Substitutions in an antibody Fv directed at a Pseudomonas DUF2513 domain-containing protein

Target, the DUF2513 domain-containing protein from Pseudomonas: MKRDKELALRMLQVVQENADTEGMDLAHLRGALPGRHGVWTAEMIYHLGLLVEAGYLSKKAATDIDPTTVQLTWAGHDLIEQLMK

Starting Fv, numbered sequentially along each chain: VH: DVQLQESGPSLVKPSQTLSLTCSVTGDSITSTYWSWIRKFPGNRLEYMGYVEVDGSAYYNPSLKSRISITRDTSKNQYYLDLNSVTTEDTATYYCANGQGDYWGQGTLVTVSA VL: DIVLTQSPATLSVTPGNSVSLSCRASQSIDSALHWYQQKSHESPRLLIKYSRKRGSGIPSRFRGRGRGTRFRLSINSVETEDFGMYFCQQSDNQHSTFGGGTKLEIK

Predicted complex (target, then binder):
């Protein structure tokens, strides 16, 4: 799979616009991206993985009480600014 | 400031097609997906389906092939067609944006001979 | 279909007291559960999206929690404007469904 900078930017922007201090639920992130609801495509999974591994998003695993969340890191904010140049 | 408004007939005879229009202002119909929901007597809500940003539609399986949801991006409107109606289709029909933040006021459609 | 079961069907409360409304899903929907209020002759109003996120302009006395199959909506210190119907909705797949509703009424 090839890296898609437009999809990556869209994911980061959705998190920037929707996360609070506790982050953004993965179900909410899926719902805020276009396309078939409830379905994570292989391309979406791949790009989410790249952004987390590279440190642009942090991921907090689900507990019994809380869903899995992602949060925009400082580096993630910087990448949004860089990609929008 | 997004606003939605349903329009169409309030009375439809059995076996006819119920056709409704949702007019959207304050947002482009291509910005997100748009839904039809109905409320039966007795406070039961049913999600009927939606039209996606690419114009494809998804329908409640219980309505099978008798439902159609389409749009006209030049008019910023989307439509519900429900074929072969019976008295059981009597309900208040709502249009809403996909996020559920904005709803029309609803329109009561009575199916009666 | 994902079935949402709301309980109780009717909840009587004196203003100032707190209540909790239940929604149970027939299969896991993660956090894709939303709460709506509907008063007589009005359209539904989004209260909570994705289990715990308040909608725009929603008072902090409304709080949601839950994940998977069990969800709750809490209303702290119920006010007279809070009486009406409450519905849960899931959006975990393209075939969204609603619960049967809980009527919140004055005791």

All structures and binding outcomes below are computational predictions, and none has been measured.

Mutant 1. According to the structural model, VH E52D + VL Y50R greatly decreases binding relative to the template, the best design so far and initially the starting Fv. In the template, VH E52 hydrogen-bonds to target H37, and VL Y50 lies against target helix residues A27 and H28. The mutant cannot be placed reliably. Aspartate shortens the acid's reach and arginine replaces a flat ring with a flexible cation, but their effects cannot be separated.

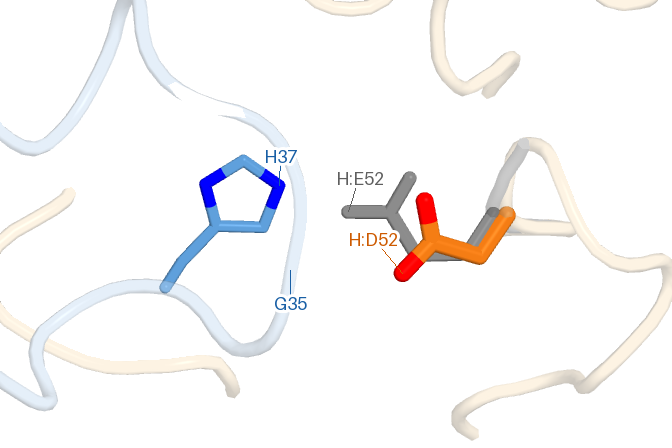
VH E52D near target G35 and H37, overlaid on the template pose, with the old side chain gray, the new one orange and target residues blue. In every panel, a dashed line is a polar contact in that particular model; only those that persist from model to model count as bonds in the text.

Mutant 2. VL S31L + VL Y50L is predicted to bind far worse than the template. VL S31 ordinarily hydrogen-bonds to target D25 and rests against P67. Leucine cannot make that bond, nor can it reproduce the aromatic face of VL Y50. Either loss could explain why no dependable complex emerges.

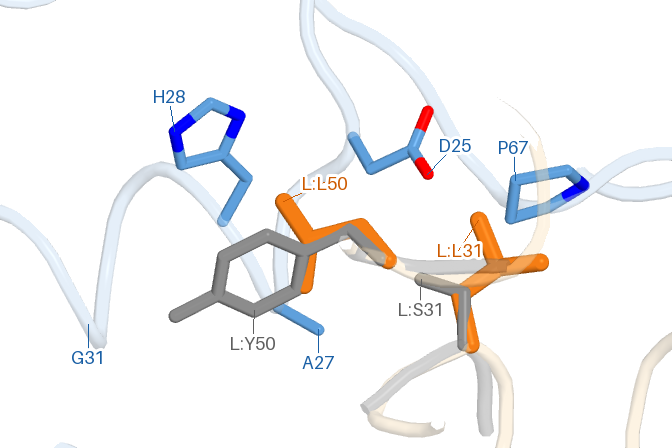
VL S31L + VL Y50L overlaid on the template pose, with target D25, A27, H28, G31 and P67.

Mutant 3. With VH Y33W + VL Q94P, modelled target engagement improves. VH W33 packs against target H37 as tyrosine did, but offers a broader ring. In CDR-L3, VL Q94 only grazed target R36 and H37, whereas the proline backbone accepts a hydrogen bond from R36. VH Y50 gains hydrogen bonds to the target backbone at G35 and H37, and VH E52 now meets target P34. Meanwhile, VL R52 loses its salt bridge to target E22, and VL K53 its links to target D20 and G23. A closer fit around the target's P34–H37 loop appears to outweigh these losses. The mutant becomes the template.

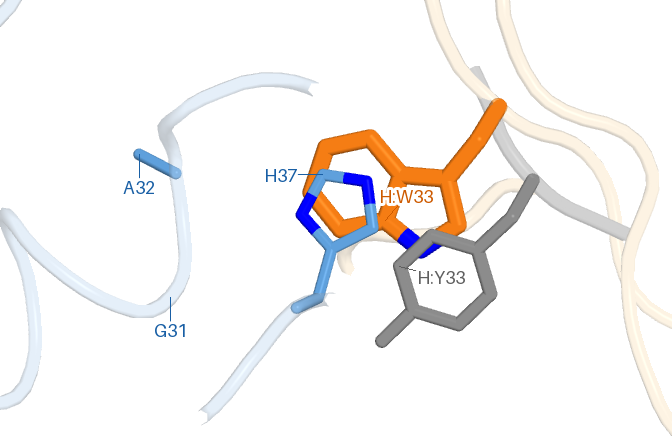
VH Y33W with target G31, A32 and H37.

Mutant 4. Under VH W33Q + VH E52L + VL Y50H, predicted affinity falls sharply, and the binding geometry becomes uncertain. Glutamine removes the ring against target H37. Leucine cannot replace the hydrogen bonds from VH E52 to target H37 and the G35 backbone, and histidine offers less surface to target A27 and H28. Both chains are altered, so the cause is unresolved.

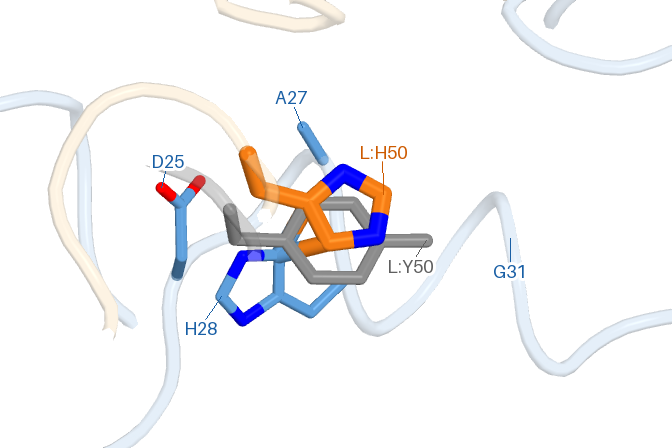
VL Y50H with target D25, A27, H28 and G31.

Mutant 5. VH Y58Q + VL K49N + VL R52L seems to hurt predicted binding. VH Q58 trades aromatic packing on target G35 and R36 for a hydrogen bond to R36. VL L52 still touches target P67 but gives up the salt bridge to D25, and framework residue VL N49 loses a marginal contact with target H28. Elsewhere, VH Y50 and VH E52 each lose a contact with target H37. New contacts from VH V53 to target P34 and from VL D92 to target R36 and G38 apparently do not compensate.

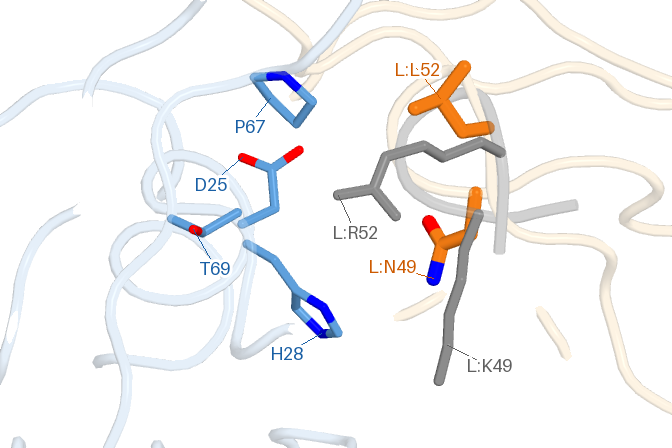
VL R52L + VL K49N with target D25, H28, P67 and T69.

Mutant 6. In the model, VL S31E + VL S91V decreases binding severely, leaving no credible pose. Glutamate puts a negative charge where serine hydrogen-bonded to target D25, so repulsion is plausible. VL S91 only skims target H37 and G38, although a branched valine could also crowd that loop.

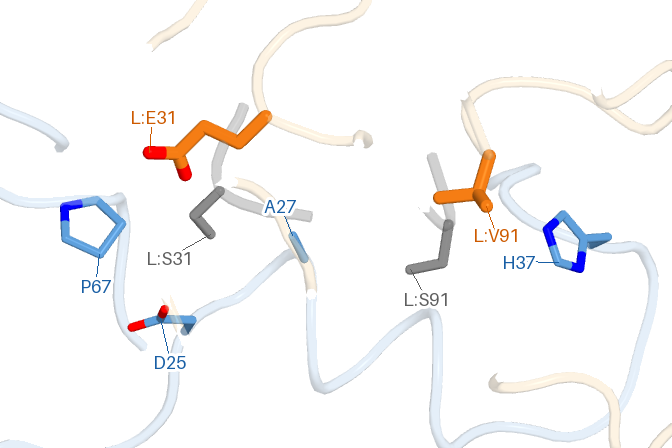
VL S31E + VL S91V with target D25, A27, H37 and P67.

Mutant 7. VH W33N + VL R52M + VL S91Q is computed to be roughly equivalent to the template, which is retained. VH N33 replaces ring packing with hydrogen bonds to target H37 and the G35 backbone. VH Y50 and VH E52 shift contacts from target G35 toward R36, while VL Q91 remains peripheral. VL M52 loses contact with target D25 and P67. That salt bridge therefore seems dispensable in this combination, perhaps because the new hydrogen bonds offset it.

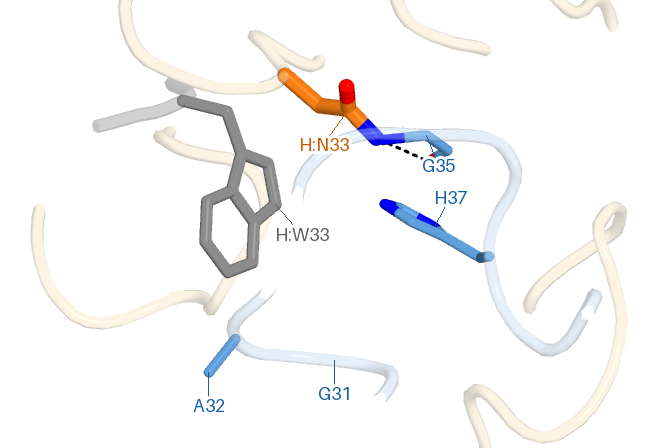
VH W33N with target G31, A32, G35 and H37.

Mutant 8. For VH E52A + VL S91P + VL D92P, modelled engagement is greatly reduced, with no well-defined complex. Alanine removes the carboxylate that bonds to target G35 and H37, and VL P92 cannot keep the aspartate's salt bridge to target R30. Consecutive prolines may also distort CDR-L3.

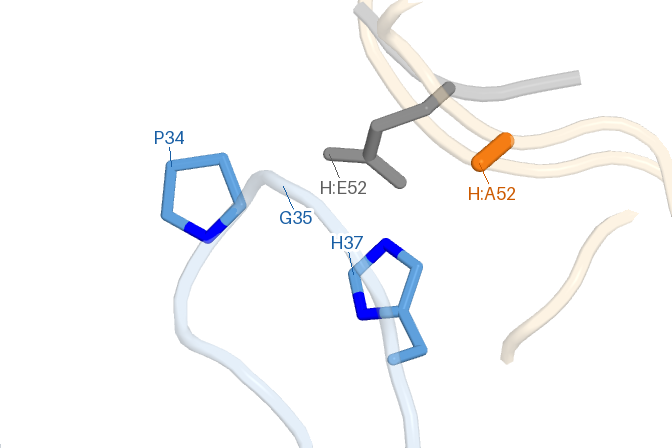
VH E52A with target P34, G35 and H37.

Mutant 9. Under VH E52Y + VH Y58W + VL Y50T, expected affinity drops steeply. Two larger side chains enter CDR-H2, where the template already fits against target P34–H37, while threonine removes the ring covering target A27 and H28. Crowding and lost packing are both possible, but the pose is too uncertain to distinguish them.

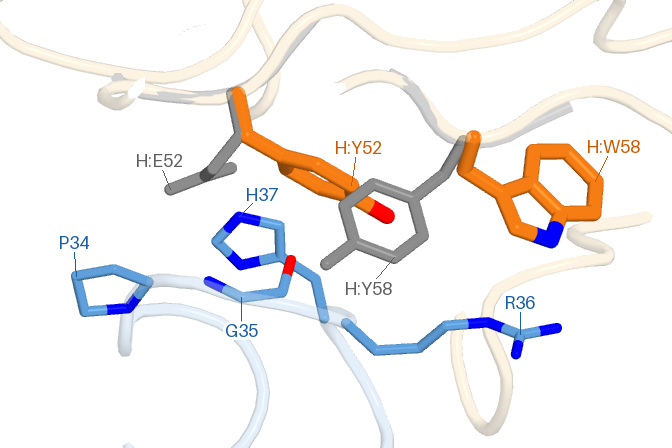
VH E52Y + VH Y58W overlaid on the template pose, with target P34, G35, R36 and H37.

Mutant 10. VH Y50Q + VH E52M + VL Y50S appears highly detrimental to predicted binding, and no reliable arrangement is found. Both VH residues originally hydrogen-bond to target G35 and H37. Glutamine remains polar but lacks tyrosine's rigid ring, and methionine is a poor hydrogen-bond partner. Serine is probably too small to cover target A27 and H28.

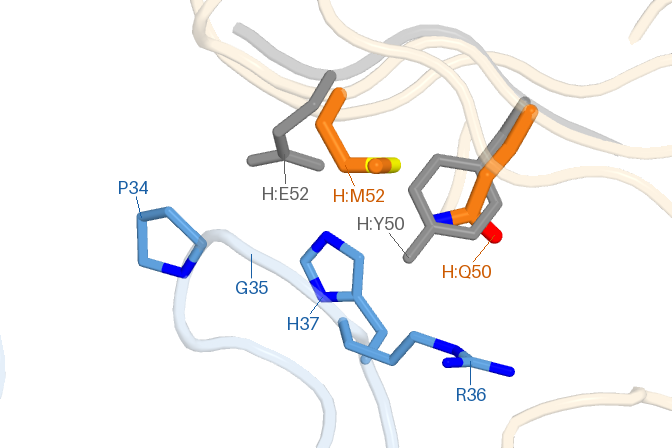
VH E52M + VH Y50Q overlaid on the template pose, with target P34, G35, R36 and H37.

Mutant 11. According to the model, VL S31T + VL D92Y leaves binding essentially unaffected. Threonine keeps the hydroxyl bond to target D25 and adds packing on P67, while framework residue VL R67 gains contacts with target D66. VL Y92 forfeits the salt bridge to target R30 and only brushes G38. VL P94 exchanges its hydrogen bond to target R36 for packing, and VH Y58 leaves target G35. Gains and losses seem to balance, and the template stands.

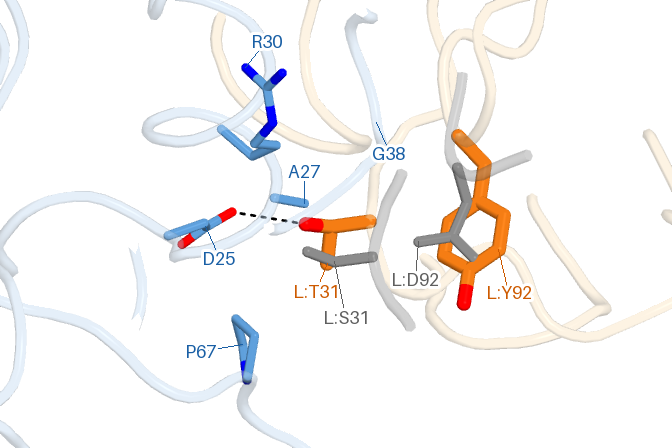
VL S31T + VL D92Y with target D25, A27, R30, G38 and P67.

Mutant 12. VL K49N + VL Y50N is predicted to be much worse than the template and has no trustworthy pose. VL K49 makes little contact with target H28, and mutant 5 retained a pose with the same asparagine. Suspicion therefore falls mainly on VL N50, whose small amide cannot match tyrosine's packing against target A27 and H28.

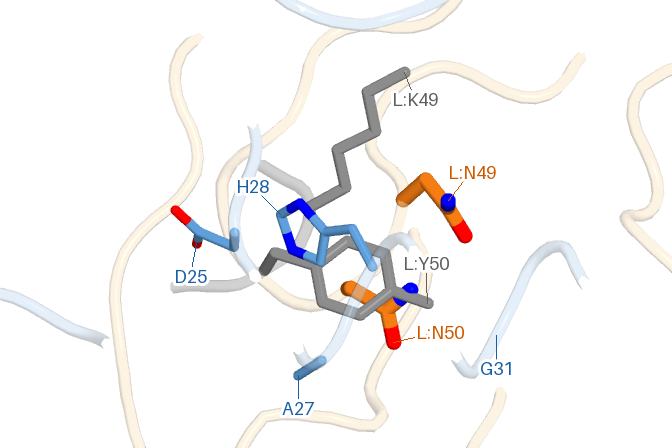
VL Y50N + VL K49N with target D25, A27, H28 and G31.

Mutant 13. With VL Y50S + VL R52Q + VL S91G, computed engagement is far lower, and the complex is poorly defined. CDR-L2 loses both its ring against the target helix and its charge opposite target D25, while glycine may loosen CDR-L3. Since mutant 7 tolerated other changes at VL 52 and VL 91, the missing tyrosine is the likeliest cause.

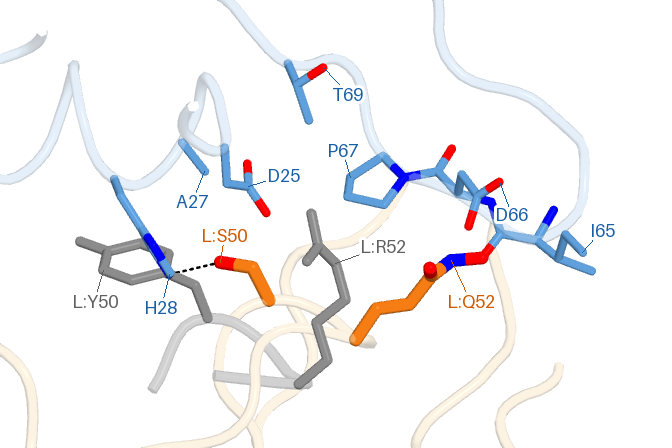
VL R52Q + VL Y50S with target D25, A27, H28, I65, D66, P67 and T69.

Mutant 14. Under VH Y58F + VL Y50R + VL S91F, predicted affinity declines markedly, with no convincing placement. VH F58 retains the ring that lay against target G35 and R36, whereas VL F91 adds bulk near target H37 and G38. VL R50, shared with mutant 1, again seems a poor replacement for the ring on target A27 and H28, despite the nearby acidic D25.

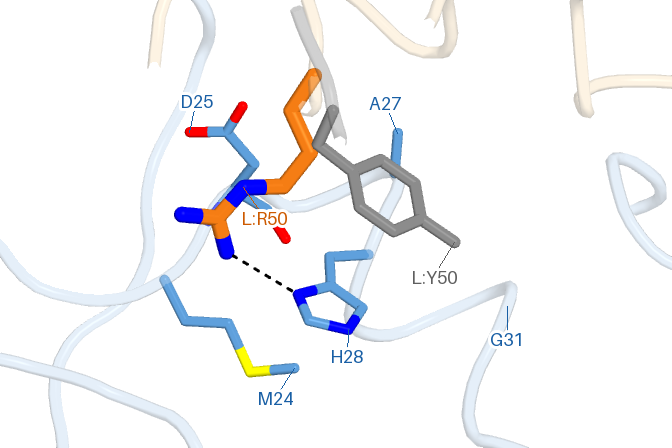
VL Y50R with target M24, D25, A27, H28 and G31.

Mutant 15. VH E52D + VL S31T + VL N93T seems to help predicted binding. The shorter VH D52 gives up target H37 but keeps the packing on P34 and the hydrogen bond to the G35 backbone, and VH V53 joins it against P34. VL T31 again engages target D25 and P67. VL T93 lightly touches target H37 and G38, where asparagine had no stable contact, and VL P94 switches from hydrogen bonding to packing on target R36. No single substitution can be credited, but the tolerance of VH D52 here further implicates VL Y50R in mutant 1. This mutant becomes the template.

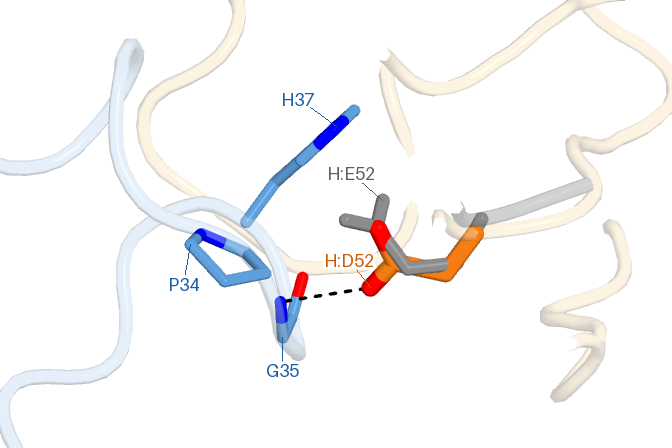
VH E52D with target P34, G35 and H37.

Mutant 16. In the structural model, VL T31M + VL R52Y greatly decreases binding, and the Fv has no reliable position. Both the hydroxyl bond and the salt bridge to target D25 are removed. The bulkier replacements may also fit poorly beside target P67.

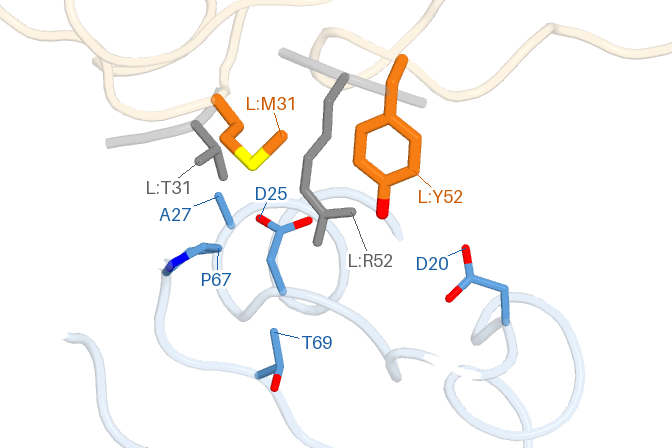
VL T31M + VL R52Y with target D20, D25, A27, P67 and T69.

Mutant 17. VH Y50F + VH D52T is computed to bind far worse than the template. Without its hydroxyl, VH F50 loses the hydrogen bonds to the target G35 and H37 backbone and scarcely reaches H37. VH T52 holds neither target P34 nor G35. VH Y58 and VL P94 also lose target R36, although VL D92 regains its salt bridge to target R30. The two CDR-H2 polar groups, taken together, appear to hold the target loop in place.

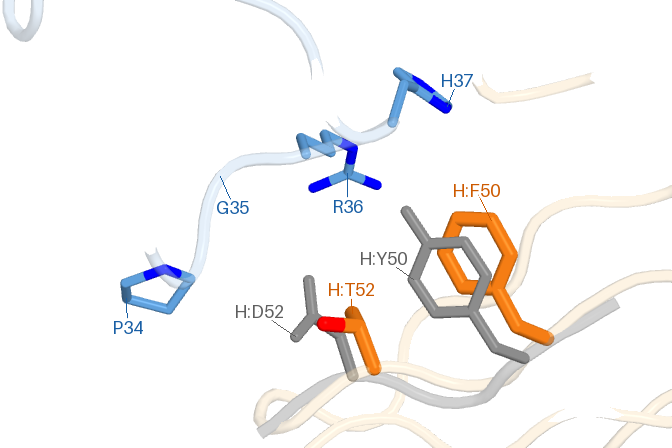
VH Y50F + VH D52T with target P34, G35, R36 and H37.

The best design is mutant 15, which carries VH Y33W + VH E52D + VL S31T + VL N93T + VL Q94P. It is predicted to bind far better than the starting Fv, with moderate confidence in the modelled interface.

Final Fv: VH: DVQLQESGPSLVKPSQTLSLTCSVTGDSITSTWWSWIRKFPGNRLEYMGYVDVDGSAYYNPSLKSRISITRDTSKNQYYLDLNSVTTEDTATYYCANGQGDYWGQGTLVTVSA VL: DIVLTQSPATLSVTPGNSVSLSCRASQSIDTALHWYQQKSHESPRLLIKYSRKRGSGIPSRFRGRGRGTRFRLSINSVETEDFGMYFCQQSDTPHSTFGGGTKLEIK

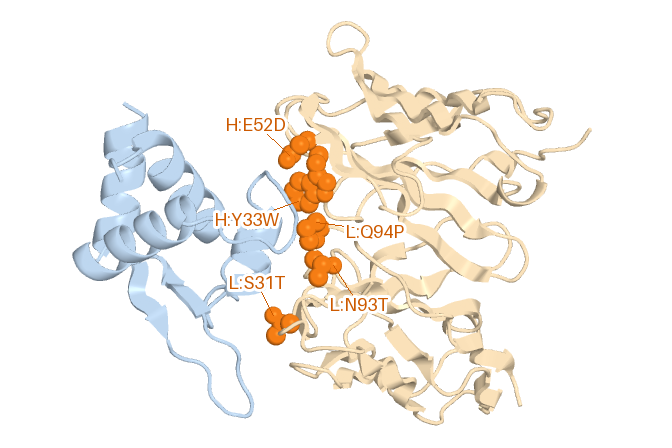
The whole final complex, with the target pale blue, the Fv pale orange and side chains that differ from the start as orange spheres.

At the target's P34–H37 loop, the predictions favor backbone hydrogen bonds supported by packing. These come from a tyrosine at VH 50 and an acid at VH 52, with aspartate in the best design. Tryptophan at VH 33 packs against and hydrogen-bonds to target H37, although asparagine is tolerated in one combination. VH V53 covers target P34, while VH Y58 and VL P94 flank target R36.

At the target helix, the predictions favor tyrosine at VL 50, against A27 and H28. Beside target D25 and P67, they favor serine or threonine at VL 31. VL R52 adds a salt bridge to target D25, and framework residue VL R67 contacts target T63, D66 and P67. Salt bridges to target D20, E22 and R30 appear expendable.

The changes to avoid are replacement of VL Y50, a non-acidic residue at VH 52, and a larger hydrophobic or acidic residue at VL 31. Each accompanies a large predicted loss whenever it is tried, although always alongside other substitutions, so these preferences remain inferences.